# Side-chain edits in a nanobody against ribosomal protein uS15

A surface that mixes small hydrophobic side chains with charged ones poses a chemical problem: a binder has to cover the nonpolar groups while leaving each nearby charge a polar partner or access to water. The largely helical site considered here, on small ribosomal subunit protein uS15 from Synechococcus elongatus, is such a surface. All structures and binding effects described here are computed, and none has been measured.

Target sequence: MSLTQARKQEIFEAYQIHPTDTGSADVQVAVLSERISRLSQHLQQNKKDFASRTGLLRLIGQRKRLLAYILKQDRDRYKALIERLGIRG

Starting nanobody: QWQLVESGGGLVQAGGSLRLSCTASGFTFSNLAMGWYRQTAGNEREWVAFILTSGIILYADSVKGRFTISRDNAKNTVYLQMNSLKPEDTAVYYCAALDPSGPGGWHWGQGTPVTVSS

Here is the predicted structure of the unmutated complex.
């Protein structure tokens, strides 16, 4: 039995404190927004990449849930964040 | 192999300043969203400042107006300039990085301790 490089990396990350588990929802929304932007840009150049299109929709859903959480906790923080990141809605 | 190395921590009196540095290797630096988190004993890491690949910057409310994050792509380095330091800023400061395009997770440095005495 051997460990792949990807599996070894997963074990290493489990040993450390994971920022997505303990990070601010603000930073998570910001990172998701960059991932969404890059994937949207990719899809403009590769319109038939349906797997990436599915991935994009999943990321948008994740961001929406985090934004809903932030809004519930602090309306002013939500407004400042969406304005800074350029998110409509 | 990726690596993040922090430096610049130390002991400083309240009201003083420190500049932290974090140098990245083994990454394509321009692809990284990077930032700083801090942690006191027995508590979760809290974010401090973050700079996206787009250049958009976020600060925690507790440090706004006092801390400034910047990056120097030629040196593969992100900086945290900490001014008007308070005892509550005492923590271990960690550099964090993420490639938003990649499948991997967050990457962390070893931490650099900062102590602000009253």
């Amino acid at each position: 039995m051997s460990l792949t490089q990807a599996r070894k990396q997963e074990i290493f990350e489990a040993y450390q404190i994971h920022p997505t588990d303990t990070g601010s929802a603000d930073v998570q929304v910001a990172v998701l927004s960059e991932r969404i932007s890059r994937l949207s840009q990719h899809l403009q150049q590769n319109k038939k990449d349906f797997a990436s299109r599915t991935g994009l929709l999943r990321l948008i859903g994740q961001r929406k849930r985090l934004l809903a959480y932030i809004l519930k906790q602090d309306r002013d923080r939500y407004k400042a964040l969406i304005e800074r990141l350029g998110i409509r809605g | 192999q990726w690596q993040l190395v922090e430096s610049g921590g130390g002991l400083v009196q309240a009201g003083g300043s420190l500049r932290l540095s974090c140098t990245a290797s083994g990454f394509t630096f321009s692809n990284l969203a990077m930032g700083w988190y801090r942690q006191t004993a027995g508590n979760e890491r809290e974010w401090v400042a973050f700079i996206l690949t787009s250049g958009i910057i976020l600060y925690a409310d507790s440090v706004k107006g006092r801390f400034t994050i910047s990056r120097d792509n030629a040196k593969n380095t992100v900086y945290l300039q900490m001014n008007s330091l308070k005892p509550e800023d005492t923590a271990v400061y960690y550099c964090a990085a993420l490639d938003p395009s990649g499948p991997g997770g967050w990457h962390w440095g070893q931490g650099t301790p900062v102590t602000v005495s009253s």

Residues are numbered sequentially along each chain, without an antibody numbering scheme. Every edit is in the nanobody, and each variant is compared with its parent, the best design so far.

1. Ser54 to Tyr in CDR2 is combined with Pro100 to Tyr in CDR3. The serine hydrogen-bonds to target Glu34, and the proline rests against target Glu34, Arg35 and Arg38. The variant ranks about level with the parent, which is retained. Both tyrosines contact Glu34 and Arg38, but binder Asp99 and Ser101 lose their polar links to Arg38, so gains and losses may cancel.

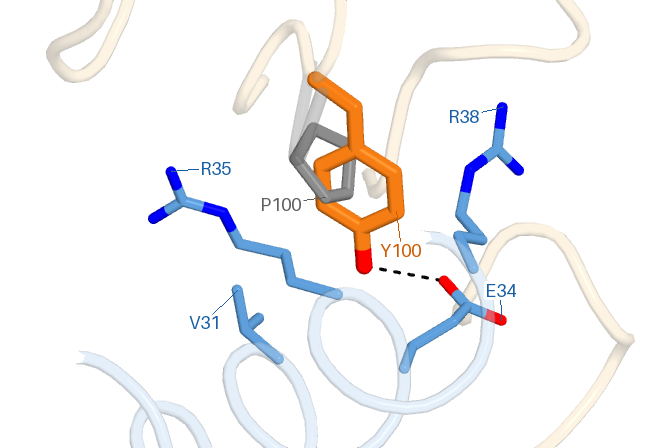
Pro100 to Tyr near target Val31, Glu34, Arg35 and Arg38, with the parent laid onto the new pose (old side chain gray, new orange, target residues blue). Throughout, dashed lines are the polar contacts of just the one model drawn; some don't hold up in repeat predictions, and the text doesn't count them.

2. Leu98 to Val shortens a CDR3 side chain that touches target Val31. The edit is expected to enhance affinity and is carried forward. Valine still meets Val31, and the nanobody shifts on the target. The smaller residue may let the surfaces settle together better, although the contacts alone do not explain the gain.

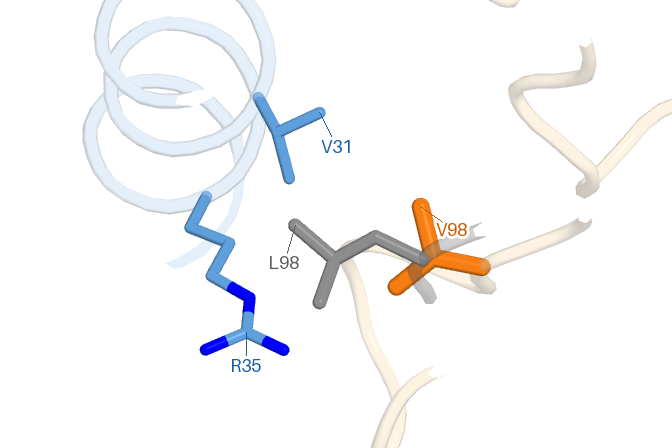
Leu98 to Val, with target Val31 and Arg35.

3. Leu52 to Met changes a CDR2 residue lying against target Ala30 and Glu34. This variant ranks lower. Methionine keeps both contacts and reaches target Val31, but neighboring binder Thr53 no longer packs against Glu34. The longer, more flexible chain may disturb the loop's fit by more than its added contact repays.

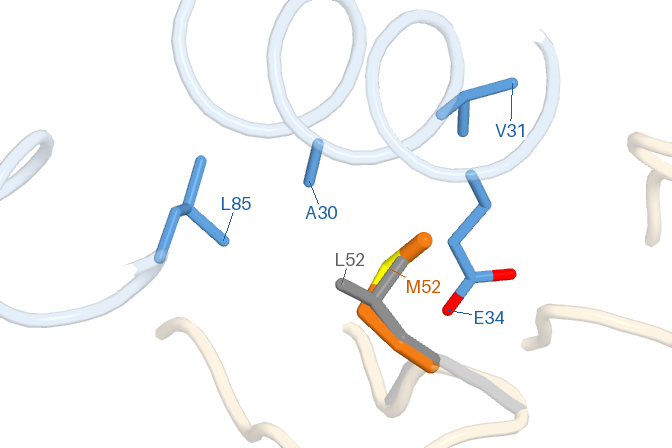
Leu52 to Met among target Ala30, Val31, Glu34 and Leu85.

4. Ile56 to Glu puts an acid where CDR2 leans on target Arg84 and Leu85. Predicted affinity falls sharply, and no reliable binding pose emerges. Although glutamate could in principle pair with arginine, the cost of drawing its charge out of water probably dominates here.

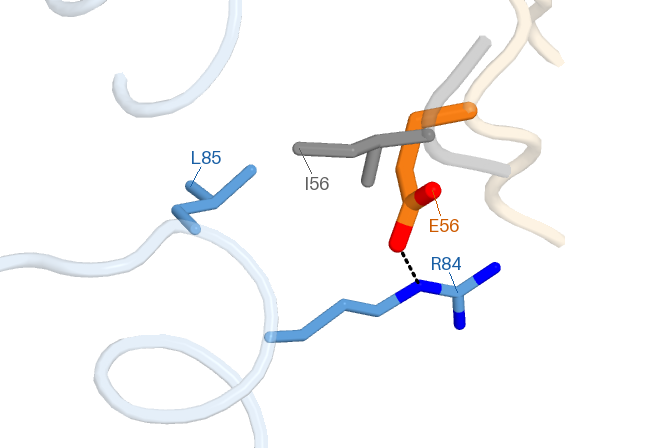
Ile56 to Glu beside target Arg84 and Leu85.

5. Trp106 to Val replaces the CDR3 ring that covers target Val27 and Val31. The edit is expected to reduce affinity. The new side chain contacts target Ile17 and His18 instead, which suggests that it cannot stand in for tryptophan on the hydrophobic patch.

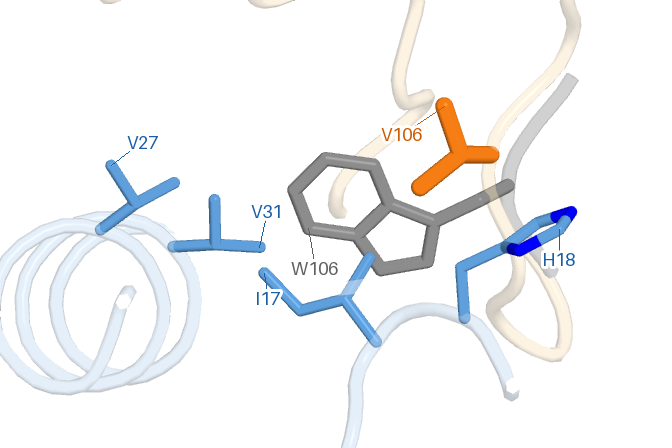
Trp106 to Val, with target Ile17, His18, Val27 and Val31.

6. Ile57 to Thr comes with Ser101 to Gln. The isoleucine's backbone hydrogen-bonds to target Arg84, and the serine bonds to target Arg38. The variant ranks higher and becomes the parent. Thr57 keeps the backbone bond and adds a side-chain bond to Arg84, while Gln101 lies along Arg38 and bonds to the backbone of target Glu34. Either new hydrogen bond could help, but the two edits cannot be credited separately.

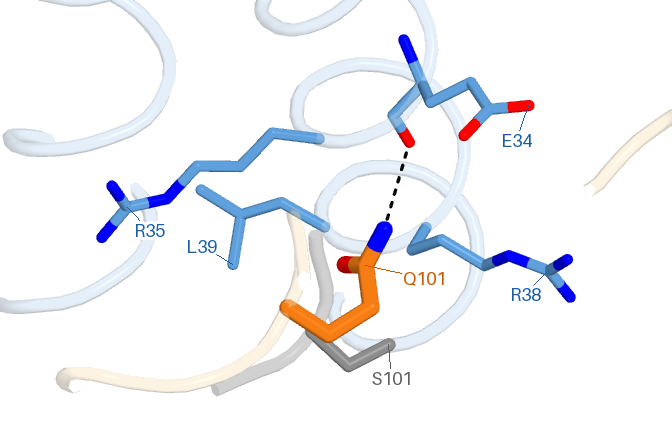
Ser101 to Gln near target Glu34, Arg35, Arg38 and Leu39.

7. Thr53 to Lys alters a CDR2 residue that hydrogen-bonds to target Glu34 through both backbone and side chain. The variant ranks far lower. Lysine only grazes Glu34, and binder Ser54 loses its backbone bond to that residue too. An opposite charge on a long chain appears to be a poor substitute for short, well-aligned hydrogen bonds.

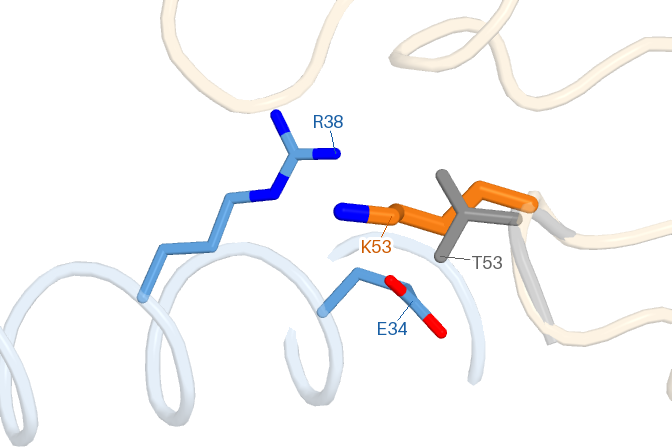
Thr53 to Lys, with target Glu34 and Arg38.

8. Thr53 to His places a polar ring at the same contact with target Glu34. This is expected to reduce affinity. Histidine touches and hydrogen-bonds to target Glu34 and Arg38, yet the backbone bond to Glu34 is gone. Lysine also loses that bond, suggesting that bulk here keeps the loop's backbone from the glutamate.

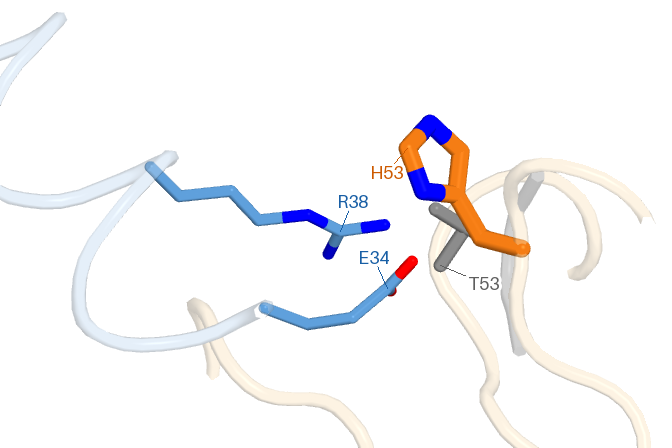
Thr53 to His beside target Glu34 and Arg38.

9. Leu52 to Ile is paired with Leu58 to Arg. Leu52 sits against target Ala30 and Glu34, while Leu58 lightly brushes target Asp26, Val27, Ala30, Leu81 and Arg84. The pair ranks far below the parent, and the complex cannot be modelled with confidence. Branching near the backbone at position 52, a charge in the partly nonpolar surroundings of position 58, or both could be responsible.

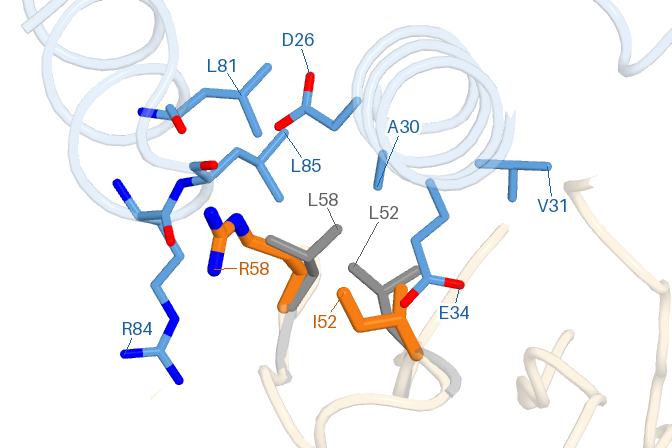
Leu52 to Ile and Leu58 to Arg, laid onto the parent's pose, with target Asp26, Ala30, Val31, Glu34, Leu81, Arg84 and Leu85.

10. Phe50 to Asp and Leu52 to Lys introduce charges into CDR2. The phenylalanine covers target Val27 and Val31, and the leucine meets target Ala30 and Glu34. A large loss of affinity is predicted, with no dependable pose to inspect. Burying charges against nonpolar residues is a likely cause, though each edit's share is unknown.

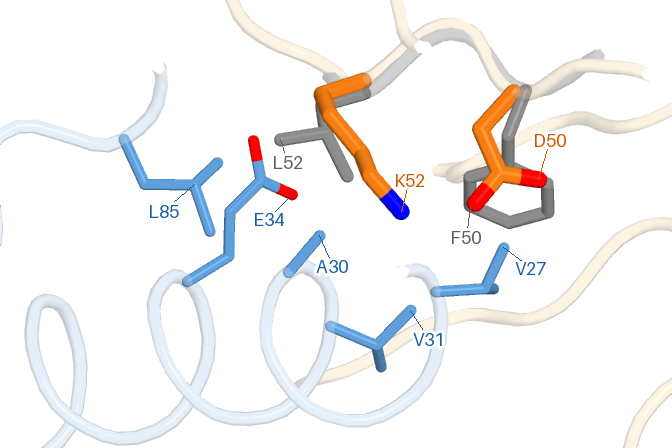
Phe50 to Asp and Leu52 to Lys, laid onto the parent's pose, near target Val27, Ala30, Val31, Glu34 and Leu85.

11. Gln101 to Asn accompanies Trp106 to Tyr. In the parent, the glutamine contacts target Arg38 and the backbone of target Glu34, and the tryptophan touches target Val27. The variant ranks lower. Asparagine stays against Arg38 but lacks the bond to Glu34, and tyrosine meets target Tyr15 instead of Val27. Both edits preserve chemical class while giving up a contact, and either loss may matter.

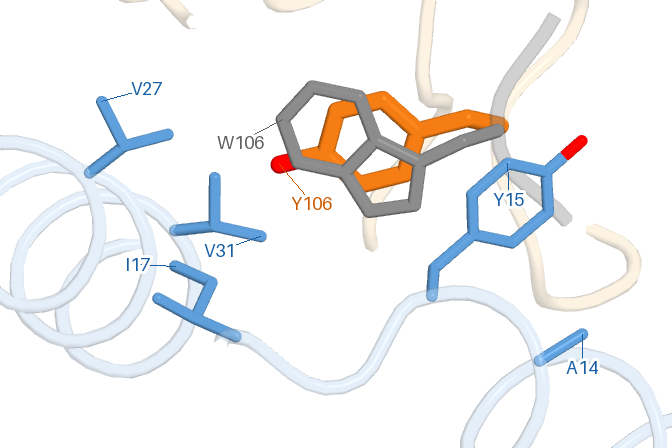
Trp106 to Tyr, with target Ala14, Tyr15, Ile17, Val27 and Val31.

12. Ile56 to Thr adds a hydroxyl at a position that rests on target Arg84. Predicted affinity is essentially unchanged, so the parent keeps isoleucine. Threonine makes the same contact. Set beside the glutamate variant, this suggests that the position tolerates some polarity in a neutral, branched side chain.

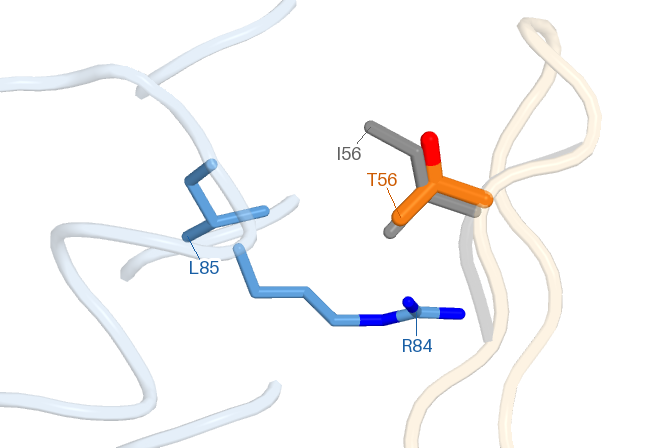
Ile56 to Thr near target Arg84 and Leu85.

13. Ser54 to Tyr is now combined with Ile56 to Lys. The serine's backbone bonds to target Glu34, and the isoleucine touches target Arg84. Together the edits are expected to reduce affinity. Tyrosine contacts Glu34 without that bond, while lysine lies against Arg84 and bonds to its backbone. The lost bond or the closeness of two positive charges could explain the result.

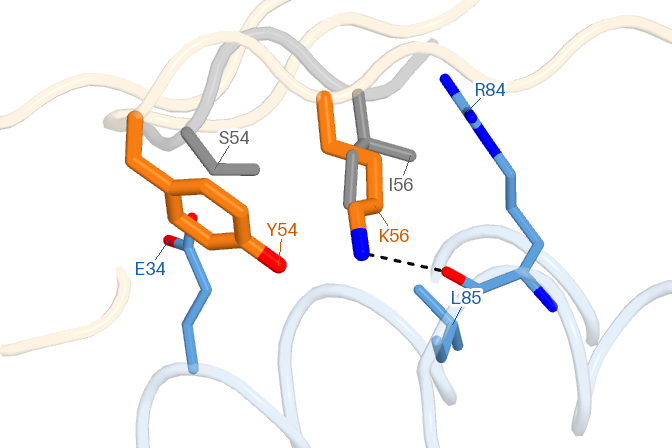
Ser54 to Tyr and Ile56 to Lys, with target Glu34, Arg84 and Leu85.

14. Trp106 to Ile exchanges the ring on target Val27 for a branched aliphatic group. The variant ranks far lower. Isoleucine contacts target Ile17, and binder Phe50 loses touch with target Val31. Valine, tyrosine and isoleucine all miss Val27, so tryptophan's size and shape seem to matter beyond hydrophobicity alone.

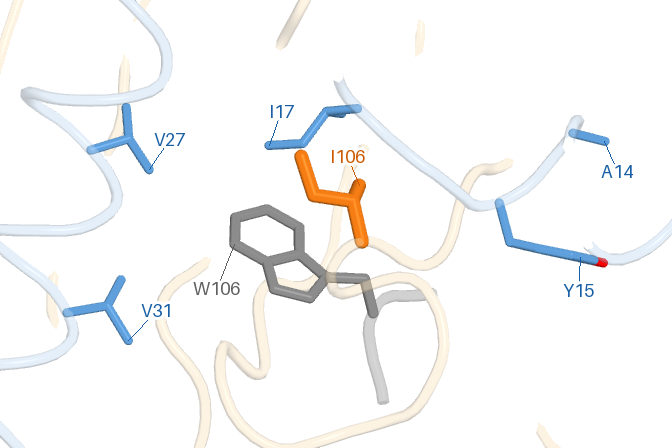
Trp106 to Ile among target Ala14, Tyr15, Ile17, Val27 and Val31.

15. Pro100 to Val changes a CDR3 residue that now touches target Val31 and Glu34. The edit is expected to enhance affinity, and this variant becomes the parent. Valine fits against target Glu34, Arg35 and Arg38. Binder Asn31 gains a hydrogen bond to Arg38, and the backbone of binder Pro103 gains one to Arg35. Releasing proline's constraint with a compact residue may help the loop follow the helix.

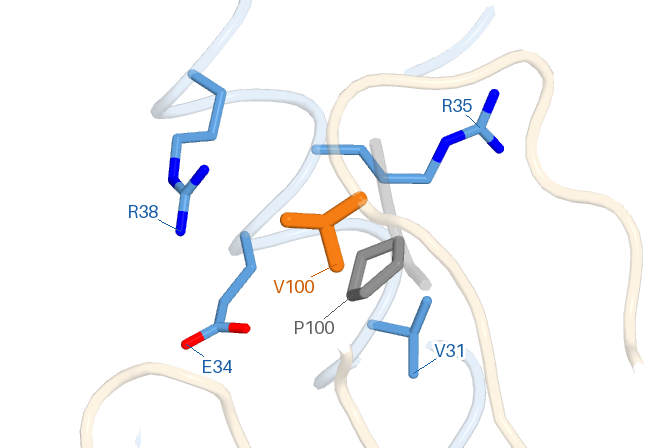
Pro100 to Val, with target Val31, Glu34, Arg35 and Arg38.

16. Leu52 to Tyr brings an aromatic ring to the contact with target Ala30 and Glu34. The variant ranks far lower and yields no trustworthy pose. Taken with the methionine result, this points to a confined space that suits leucine's shape.

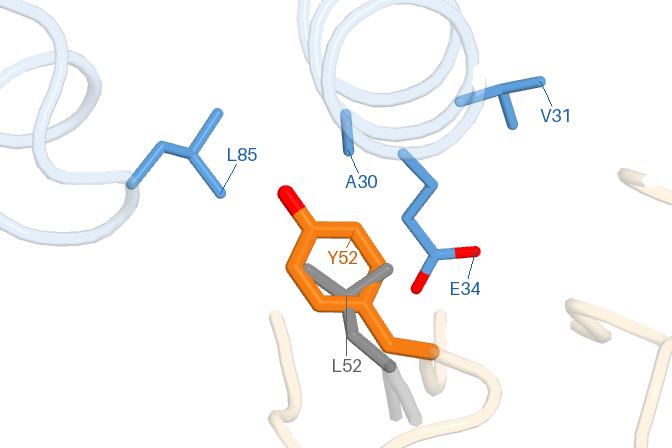
Leu52 to Tyr near target Ala30, Val31, Glu34 and Leu85.

17. Phe50 to Val and Trp106 to Val replace two aromatic residues. Both touch target Val27, and the phenylalanine also reaches target Val31. The pair is expected to reduce affinity greatly. The pose shifts, Val50 retains only Val27, and Val106 finds no stable partner. The smaller side chains probably leave the hydrophobic patch poorly covered.

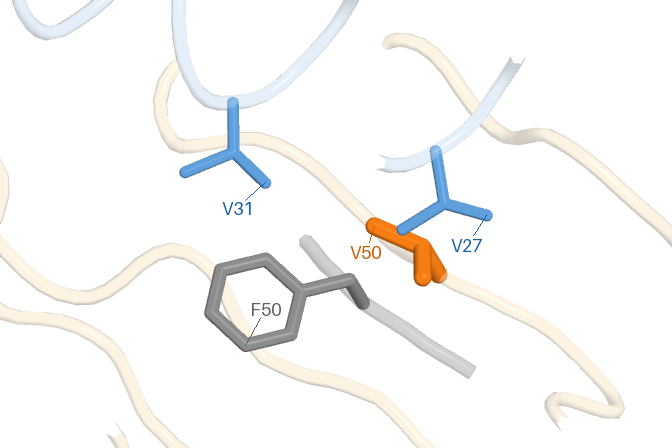
Phe50 to Val beside target Val27 and Val31.

18. Thr53 to Ser removes a methyl group from a residue that now hydrogen-bonds to target Glu34 and Arg38. The ranking is about the same, and threonine stays. Serine gives up the packing against Glu34 but preserves the hydrogen bonds, including the one from the backbone. A small hydroxyl-bearing side chain therefore seems sufficient.

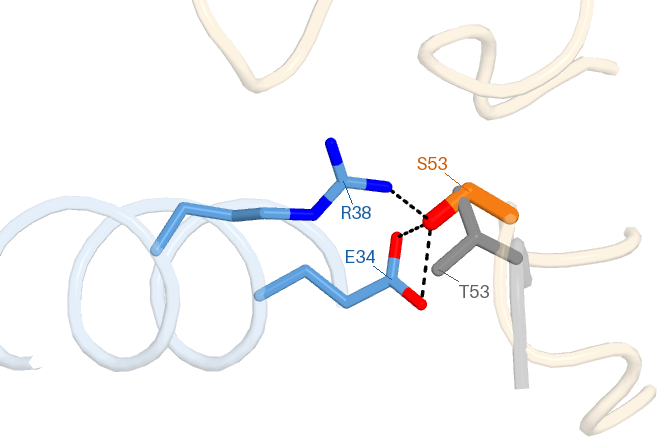
Thr53 to Ser, with target Glu34 and Arg38.

The best design overall is variant 15, which carries Ile57 to Thr, Leu98 to Val, Pro100 to Val and Ser101 to Gln. It ranks far higher than the start, and its interface is predicted with confidence.

Final nanobody: QWQLVESGGGLVQAGGSLRLSCTASGFTFSNLAMGWYRQTAGNEREWVAFILTSGITLYADSVKGRFTISRDNAKNTVYLQMNSLKPEDTAVYYCAAVDVQGPGGWHWGQGTPVTVSS

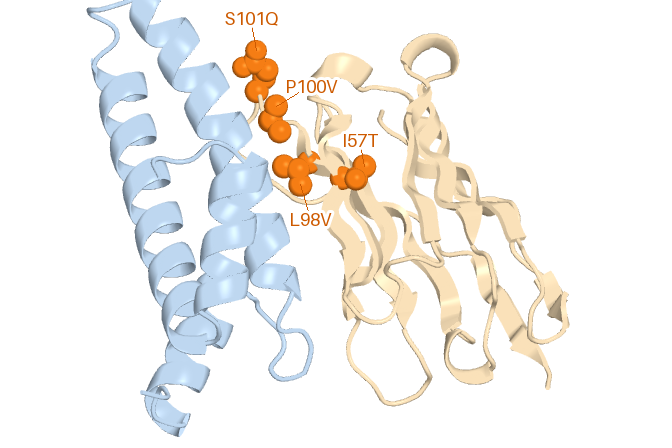
The whole final complex, with the target pale blue, the binder pale orange and the side chains that differ from the start as orange spheres.

For this target, the predictions favor a binder that covers target Val27, Ala30 and Val31 with closely fitted hydrophobic residues: aromatic Phe50 and Trp106, leucine at 52 and a compact valine at 98, supported by Trp47 and Leu58. Beside that patch, they favor a small hydroxyl residue at 53, so that it and Ser54 can hydrogen-bond to target Glu34. Valine at 100 suits the stretch around target Arg35 and Arg38, and isoleucine or threonine at 56 suits target Arg84. Binder Thr57 and Gln101 are favored as a pair.

The predictions argue against smaller residues at 106, bulky ones at 53 and reshaping Leu52. They also disfavor added charge within this interface: every variant that introduces one ranks lower, even when an opposite charge lies nearby on the target.